# Editing a minibinder against a putative archaeal zinc protease domain

The target was the putative ATP-dependent zinc protease domain-containing protein of a Candidatus Woesearchaeota archaeon.

Target sequence: MEKRAVYKGKSVVGLVEDVTVFGKNKGKKLRARIDTGATKSSIDKDLVKELGIGPVIGKRWVKSAHGTTLRPVVKIKIKLSKRKMNYKFTIADRKHMRYKILIGQNILQKHFLIDPSK

Starting minibinder: MKKKKLTPEEYYKEFMKFLNELDKETDISWSVVVQMFKIFIKRLEENGIKLKMLEKEREFEELGELYLPEPVEISEEDKKKFEEFLDRLFQ

Folding the sequences together gives this model.
């Protein structure tokens, strides 16, 4: 049974998808969490270091259970559902998180539709 | 006249509040944020205050080192505001 890959010119993604993240001289394919509840996308700091991603192009105030903190922002080329484009990611410590990349609204609102059954 | 001493967490919260207010006014760079954080930590140590957020300190240093090609000079206006804040905080 074939899954719906495109609907009305937009790529269909589930709650977890393969993403290729492109760094300075190498790329890495991994599973990413698709999160409609997150305004911005985030990436683990150790993955940023591993792939040589930079420079920092901005900063963002983020809220957590422990108060407001400031995180650096980088621009990263990724491939998600055959779309290869640059997006902004907030760098965070995701060492203990199941997924090292979280894809949020800043990416999803462009060319994607969400199908939680996929 | 002695001032009431803050907890380490209260000192950190005041620093973040200062950064937030400054950033709203002048859109400070990440380089400036890292530099100010390092100065703030040094002032805590000079005042005998240990910040139990050691992992937070390392996080700032690691991220700063990865992404700073050259230090950006802190403007004289921002430097003055920061020094006044530090002086008030540690009175």

Every verdict on binding came from a computed assessment of the interface, and the structures too were predicted rather than measured.

## Round 1: N20E

N20E was predicted to be tolerated, with no real change from the starting design. N20, in the binder's first helix, rested against target W61, and glutamate did the same without finding a partner for its charge. The starting design remained the incumbent, the best design so far and the basis for the next edit.

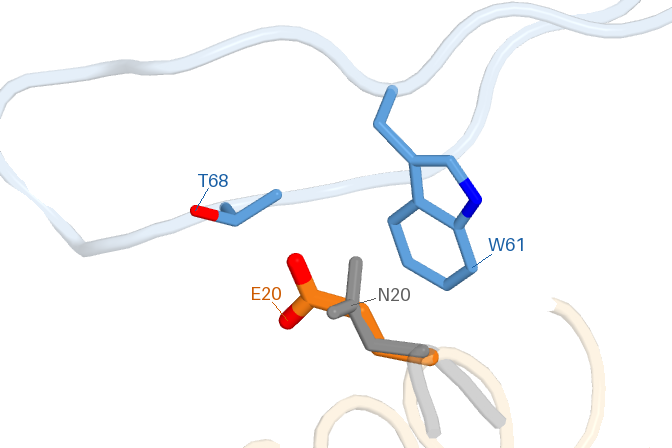
N20E beside target W61 and T68, with the old side chain in gray, the new one in orange and target residues in blue. Here and below, any dashes link polar atoms that lie close in one sampled model; the text goes by what most predictions agree on, which may be fewer bonds.

## Round 2: K56P

K56P was predicted to be severely damaging and was discarded. Binder K56 had no persistent target contact, yet the variant could not be placed reliably on the target. Position 56 lies in the third helix, and proline lacks the backbone NH that helical hydrogen bonding needs, so a distorted helix was a likely cause.

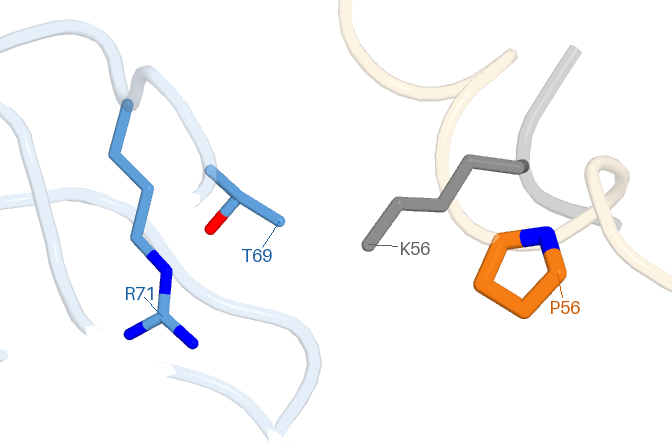
K56P with target T69 and R71.

## Round 3: D23E

The prediction for D23E was also severely damaging. From the first helix, binder D23 had formed a salt bridge with target K59 and a hydrogen bond to target W61. Glutamate kept the charge but gave no dependable binding pose. Its extra methylene may have carried the carboxylate beyond the spot where it could serve both partners, and the incumbent kept aspartate.

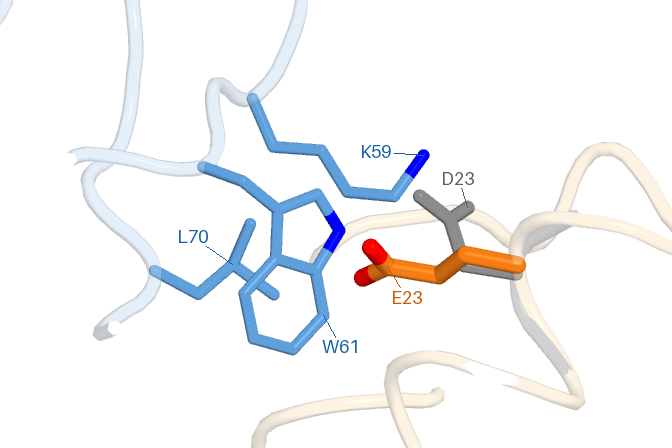
D23E laid onto the earlier design's pose, with target K59, W61 and L70.

## Round 4: Y12F

Y12F was predicted to be advantageous and gave a new incumbent. Binder Y12, in the first helix, had only grazed target T69, and phenylalanine made no lasting target contact.

The gains appeared in the third helix, where binder E59 settled against target D93 and binder F60 against target L70, although binder E62 also came near the like charge of D93. Removing the hydroxyl may have let the helices seat differently, an indirect benefit.

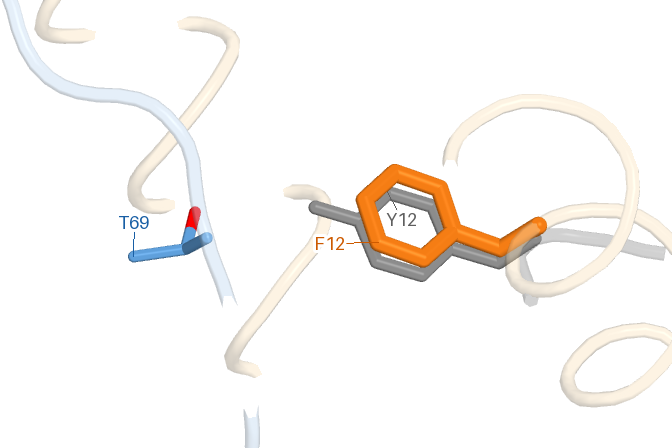
Y12F with target T69.

## Round 5: L66Y

L66Y was predicted to be damaging and was not kept. Binder L66, in the third helix, had lain against target K49 and I91, whereas tyrosine held neither. Binder E59 and E62 also lost their proximity to target D93. A compact, branched leucine seemed to suit this hydrophobic spot better than a long ring with a polar tip.

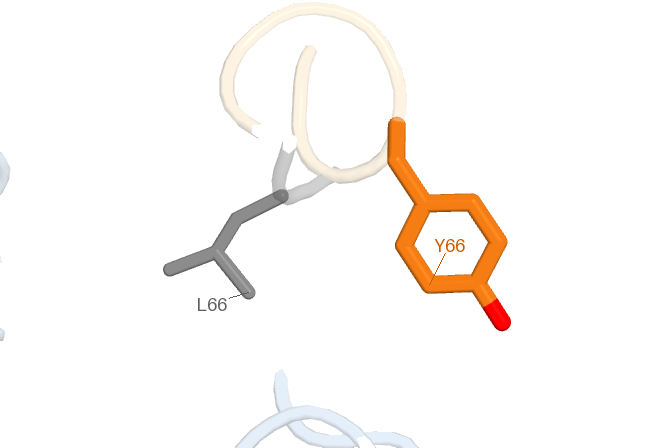
L66Y, with the old binder laid onto the new pose and no target residue near enough to draw.

## Round 6: K13Q + N20E + Y67F

Together, K13Q + N20E + Y67F were predicted to be advantageous, and all three entered the incumbent.

In the binder's first helix, K13 had lacked a regular partner, but Q13 lay against target G67 and T68 and hydrogen-bonded to the T68 backbone. Binder E20 kept the contact with target W61 and added a salt bridge to target K63, while binder M16 moved from W61 to T68. In the loop after the third helix, binder Y67 had only brushed target I53 and V56. F67 nestled among target V48, V56, P72, V74 and I91, a nonpolar patch that plausibly favored a ring without a hydroxyl.

No single edit could be credited, and N20E alone had made no difference in the starting design.

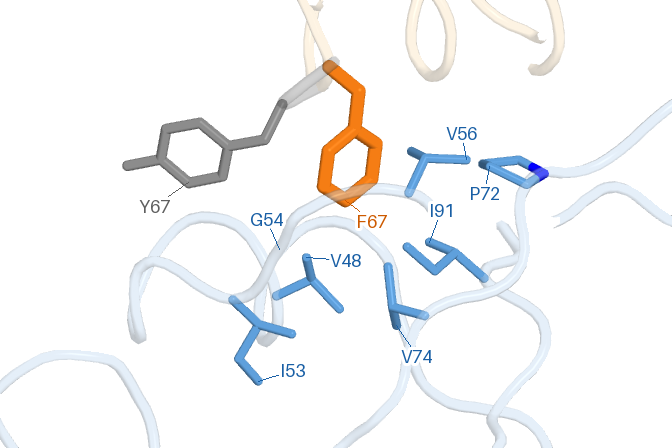
Y67F with target V48, I53, G54, V56, P72, V74 and I91.

## Round 7: K4G + E65L + L66Y

K4G + E65L + L66Y was predicted to be a damaging combination, so the incumbent stood. Binder positions 4, in the N-terminal tail, and 65, in the third helix, had no sustained target contact before or after.

Binder L66 had touched target K45, V48 and K49, of which tyrosine retained only K49. Binder E62 drew away from target K45 and D93, and binder L63 from target R71. This resembled round 5, though the other edits could have contributed.

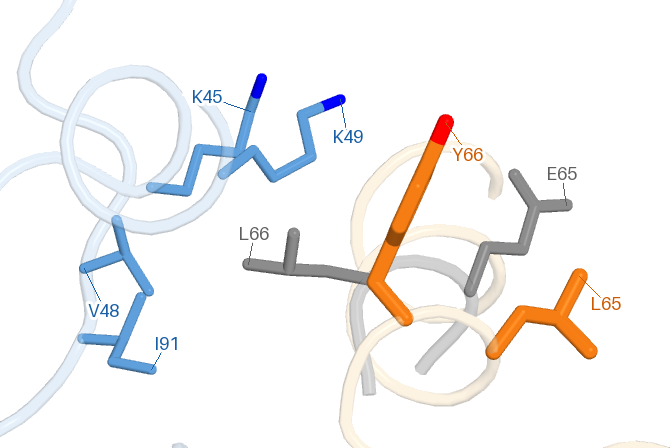
L66Y and E65L with target K45, V48, K49 and I91.

## Round 8: E9K + Y11A + L66Y

Severe damage was predicted for E9K + Y11A + L66Y, and the set was dropped. In the binder's first helix, E9 had skimmed target H66 and Y11 had no stable target contact, while binder L66 had met target K45, V48 and K49. No trustworthy pose emerged. Reversing a charge or removing a ring that might support the binder's fold could each have compounded the tyrosine's effect.

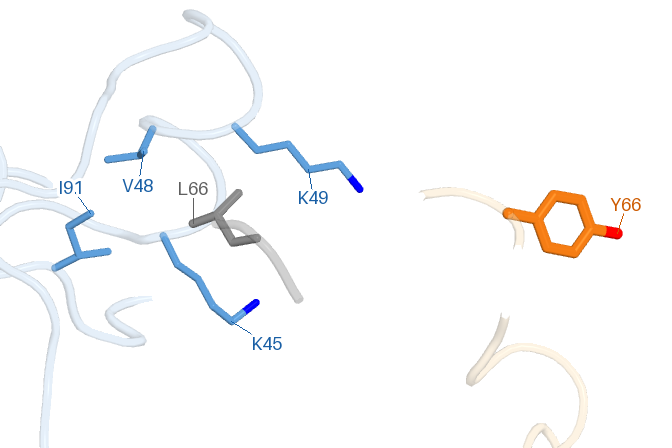
L66Y laid onto the earlier design's pose, with target K45, V48, K49 and I91.

## Round 9: L66Y

Tried alone on this incumbent, L66Y was again predicted to be damaging and was rejected. The tyrosine lost target K45 but kept V48 and K49, and hydrogen-bonded to the K49 backbone. Binder M16 regained target W61, and binder K56 bonded to the backbone of target H66.

However, binder E62 lost target K45 and binder L63 lost target R71. The new contacts apparently did not make up for a poorer fit along the third helix.

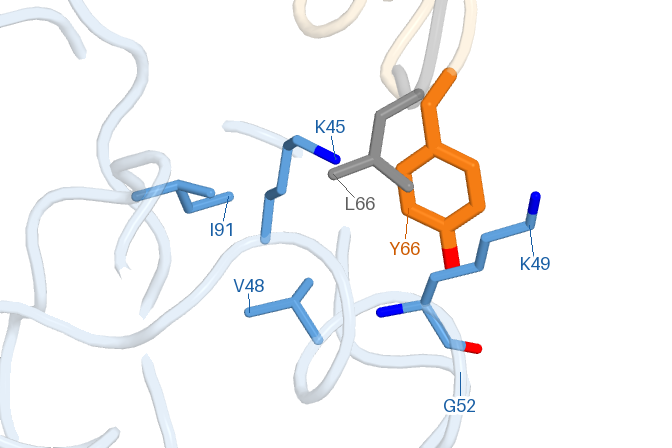
L66Y with target K45, V48, K49, G52 and I91.

## Round 10: E65L

E65L by itself was predicted to be damaging, leaving the incumbent unchanged. Neither side chain at this third-helix position engaged the target, and the only loss was between binder L63 and target R71, so the contacts explained little. Glutamate may have been the better residue for facing solvent near a lysine-rich target. Both this edit and L66Y had now fared poorly outside the combination of round 7.

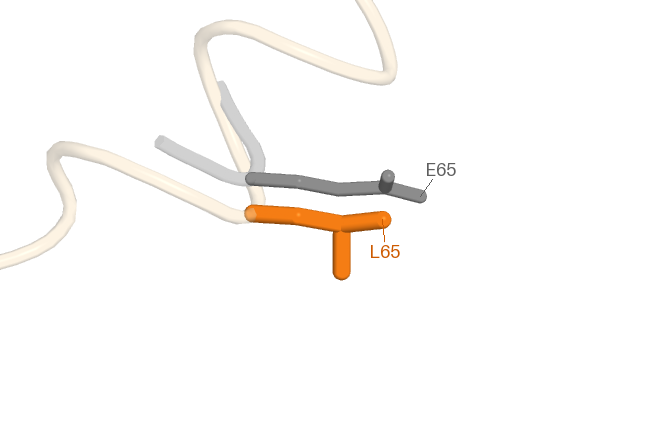
E65L, with no target residue close enough to be shown.

## Round 11: E20N + L66P + F67Y

E20N + L66P + F67Y was predicted to be heavily damaging and was set aside. Binder E20 had engaged target W61 and K63, binder L66 the target helix at K45, V48 and K49, and binder F67 the nonpolar patch around target V56. The variant had no reliable pose. It removed a salt-bridging charge, put proline in a helix and restored a hydroxyl at a hydrophobic site, and these effects could not be separated.

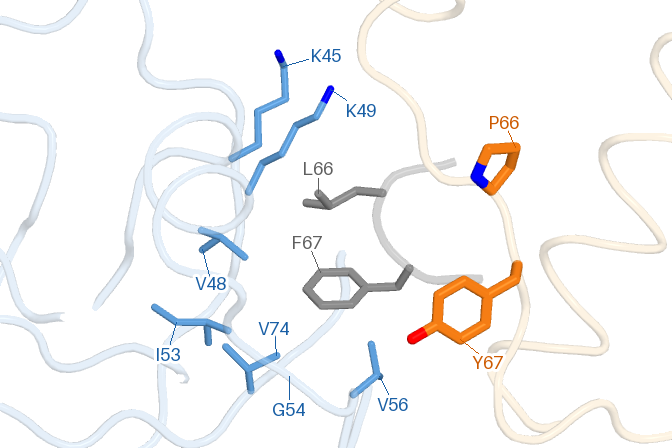
F67Y and L66P laid onto the earlier design's pose, with target K45, V48, K49, I53, G54, V56 and V74.

## Round 12: P8F

P8F was predicted to be advantageous and was carried forward in a new incumbent. Neither proline nor phenylalanine, near the start of the binder's first helix, made a consistent target contact. The contacts did not explain the gain, and an effect on the binder's own packing was only one possibility.

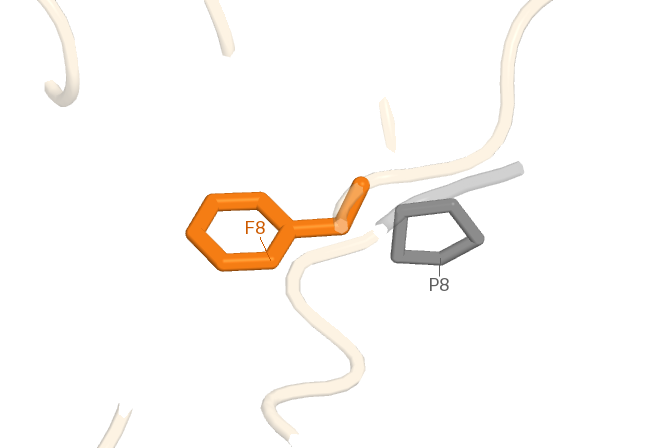
P8F, with no target residue within drawing range.

## Round 13: Y11A + K56P + L66Y

The incumbent stayed in place after Y11A + K56P + L66Y, which was predicted to be severely damaging. Binder Y11 had no regular target partner, and binder L66 lay against target V48, K49 and I91. By now binder K56 was hydrogen-bonding to target S64 and the G67 backbone while resting on target T69.

The variant found no convincing pose. Proline could not supply those bonds, and both K56P and L66Y had already fared badly alone.

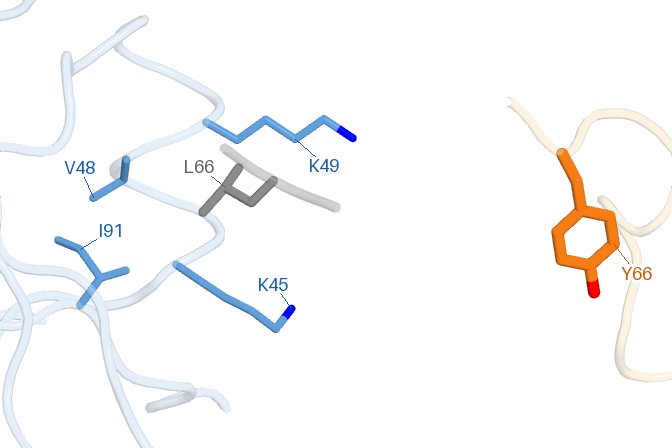
L66Y laid onto the earlier design's pose, with target K45, V48, K49 and I91.

## Round 14: K56P + L66Y + E70K

K56P + L66Y + E70K was likewise predicted to be severely damaging and was not retained. Binder K56 and L66 had held the contacts just described, whereas binder E70, in a loop, had no firm target partner. With no credible pose and two previously damaging edits present, the charge reversal could not be judged on its own.

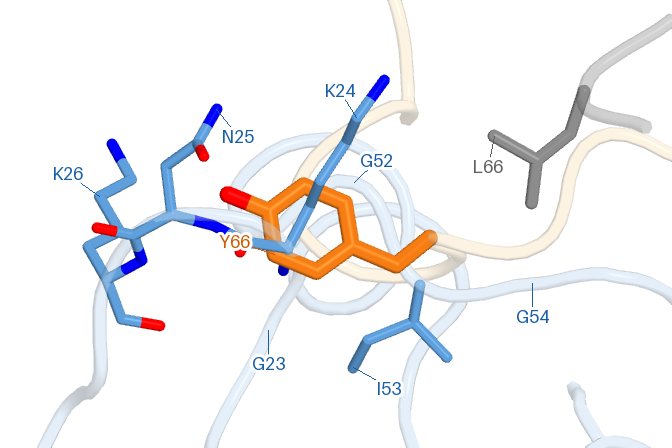
L66Y laid onto the earlier design's pose, with target G23, K24, N25, K26, G52, I53 and G54.

## Round 15: L66Y

This time L66Y alone was predicted to be severely damaging, and leucine stayed. Binder L66 had fitted against target V48, K49 and I91, but the tyrosine variant could not be positioned with confidence. The contacts did not reveal why the penalty exceeded that of round 9, when only binder position 8 differed. Still, the direction was the same in three backgrounds, which suggested a real preference for leucine over tyrosine in the models.

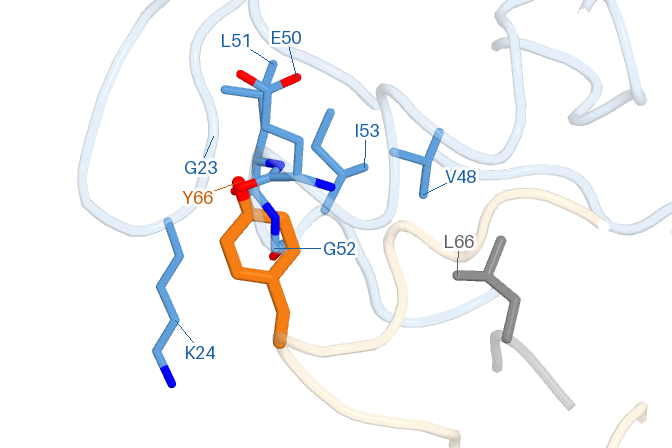
L66Y laid onto the earlier design's pose, with target G23, K24, V48, E50, L51, G52 and I53.

## Round 16: K56I + L63I + F67Y

For K56I + L63I + F67Y, the predicted effect was strongly damaging, and none of the edits was kept. Binder I56, with no polar group on its side chain, lost the lysine's contacts with target S64, G67 and T69. Binder L63, also in the third helix, had reached target K45, R71, P72 and I91, but isoleucine merely grazed P72, perhaps because it branches closer to the backbone.

Binder Y67 only brushed target V56, where phenylalanine had lain against V48, V56 and I91. Binder Q13 also lost target G67 and T68. The loosening was widespread and could not be assigned to one edit.

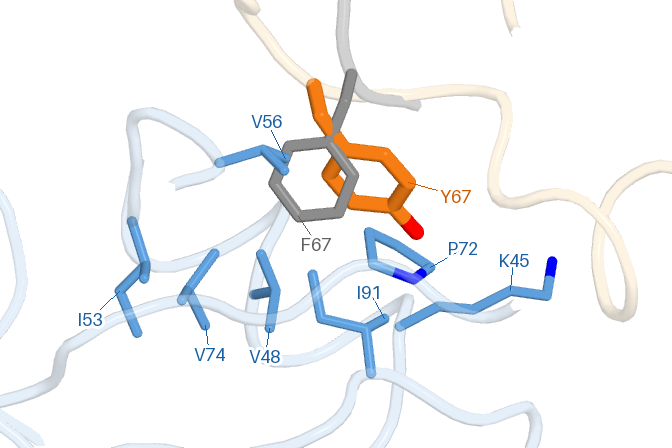
F67Y with target K45, V48, I53, V56, P72, V74 and I91.

## Round 17: Q13K + V33T + E59I

Q13K + V33T + E59I was predicted to be severely damaging and went no further. Binder Q13 had engaged target G67 and T68, and binder V33, in the second helix, had touched target L70. Binder E59 had formed a salt bridge with target R71, and it both touched target D93 and hydrogen-bonded to its backbone.

No dependable pose remained. Isoleucine could not reproduce the glutamate's polar bonds, threonine added polarity to a hydrophobic contact, and lysine replaced a hydrogen-bonding amide. Any of these might have mattered.

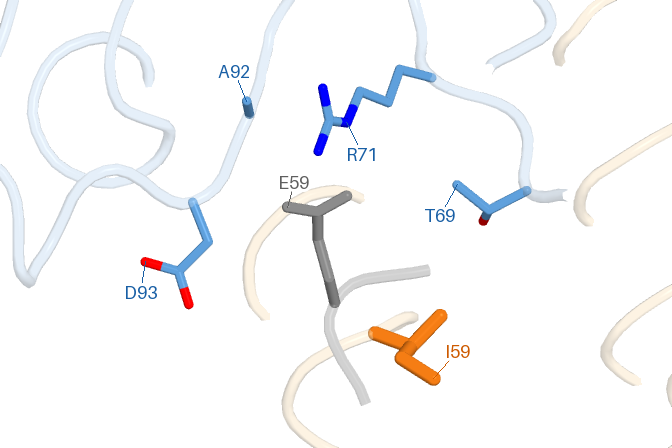
E59I laid onto the earlier design's pose, with target T69, R71, A92 and D93.

## Round 18: E9V + F12Y + E59L

A severely damaging result was predicted for E9V + F12Y + E59L, so the incumbent held. Binder V9 lost the glutamate's faint contact with target H66. Binder Y12 hydrogen-bonded to target T69, where phenylalanine had only skimmed T68 and T69. Binder L59 kept none of the glutamate's contacts with target R71 and D93.

The pose shifted, and binder Q13 left target G67 and T68. As in round 17, losing E59 was a plausible but unisolated cause, and F12Y also undid an earlier gain.

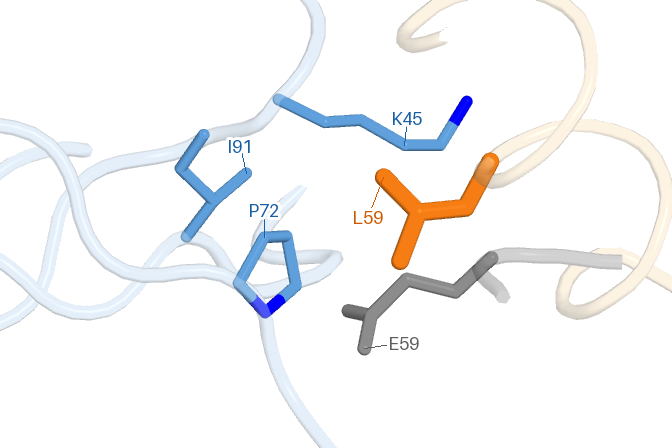
E59L, with the old binder laid onto the new pose, beside target K45, P72 and I91.

## Round 19: K56P

K56P alone was predicted to be severely damaging and was discarded. Binder K56 had engaged target S64, G67 and T69, and the proline variant yielded no reliable pose. The same had happened in round 2, when the lysine had no such contacts, so disruption of the third helix accounted for both results better than lost hydrogen bonds alone.

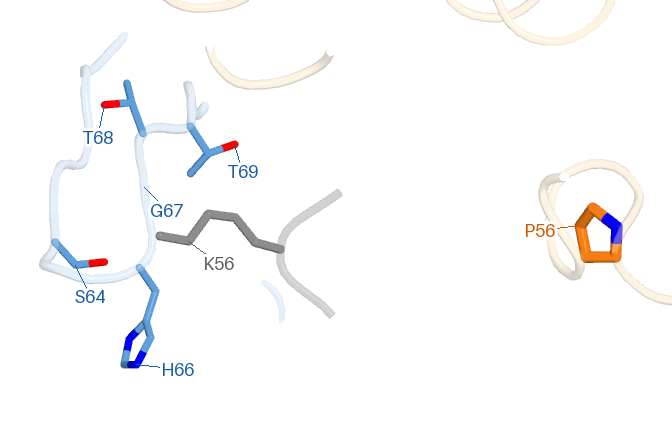
K56P laid onto the earlier design's pose, with target S64, H66, G67, T68 and T69.

## The resulting design and the target's preferences

The best design overall was the incumbent from round 12, carrying P8F + Y12F + K13Q + N20E + Y67F. It was predicted to bind far better than the starting design, with a confidently modelled interface.

Final sequence: MKKKKLTFEEYFQEFMKFLEELDKETDISWSVVVQMFKIFIKRLEENGIKLKMLEKEREFEELGELFLPEPVEISEEDKKKFEEFLDRLFQ

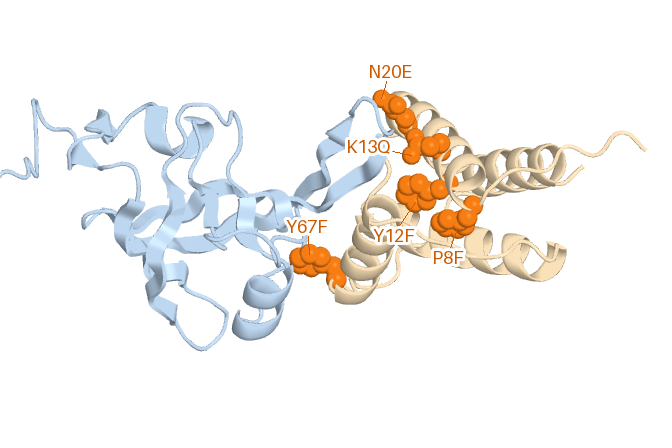
The whole final complex, with the target in pale blue, the binder in pale orange and side chains that differ from the start as orange spheres.

Along the target strand bearing K59, W61 and K63, the predictions favored acidic groups flanking hydrophobic ones. Binder D23 and D27 paired with K59, which also hydrogen-bonded to the backbone of binder I28. Binder E20 paired with K63, and binder M16 and L19 covered W61. Length mattered as well as charge, since position 23 needed aspartate rather than glutamate.

Around target S64, G67, T68, R71 and D93, the favored design offered polar side chains: binder Q13 and K56 for hydrogen bonds, and binder E59 for a salt bridge and a backbone bond. Binder E62 paired with target K45, despite lying near the like charge of D93.

The target's nonpolar surface was met by binder W30, V33 and F60 around target L70, and by binder L63, L66 and F67 across target V48, V56, P72 and I91. The case for leucine at 66 rested on single edits, while that for L63, F67, Q13 and E59 came from combinations. Many other interface residues were never varied.

The predictions also favored phenylalanine at binder positions 8 and 12 and glutamate at 65, although none gripped the target directly. They argued for avoiding proline in the third helix, tyrosine at 66 and glutamate at 23 and, more tentatively, tyrosine at 67 or hydrophobic replacements for K56 and E59.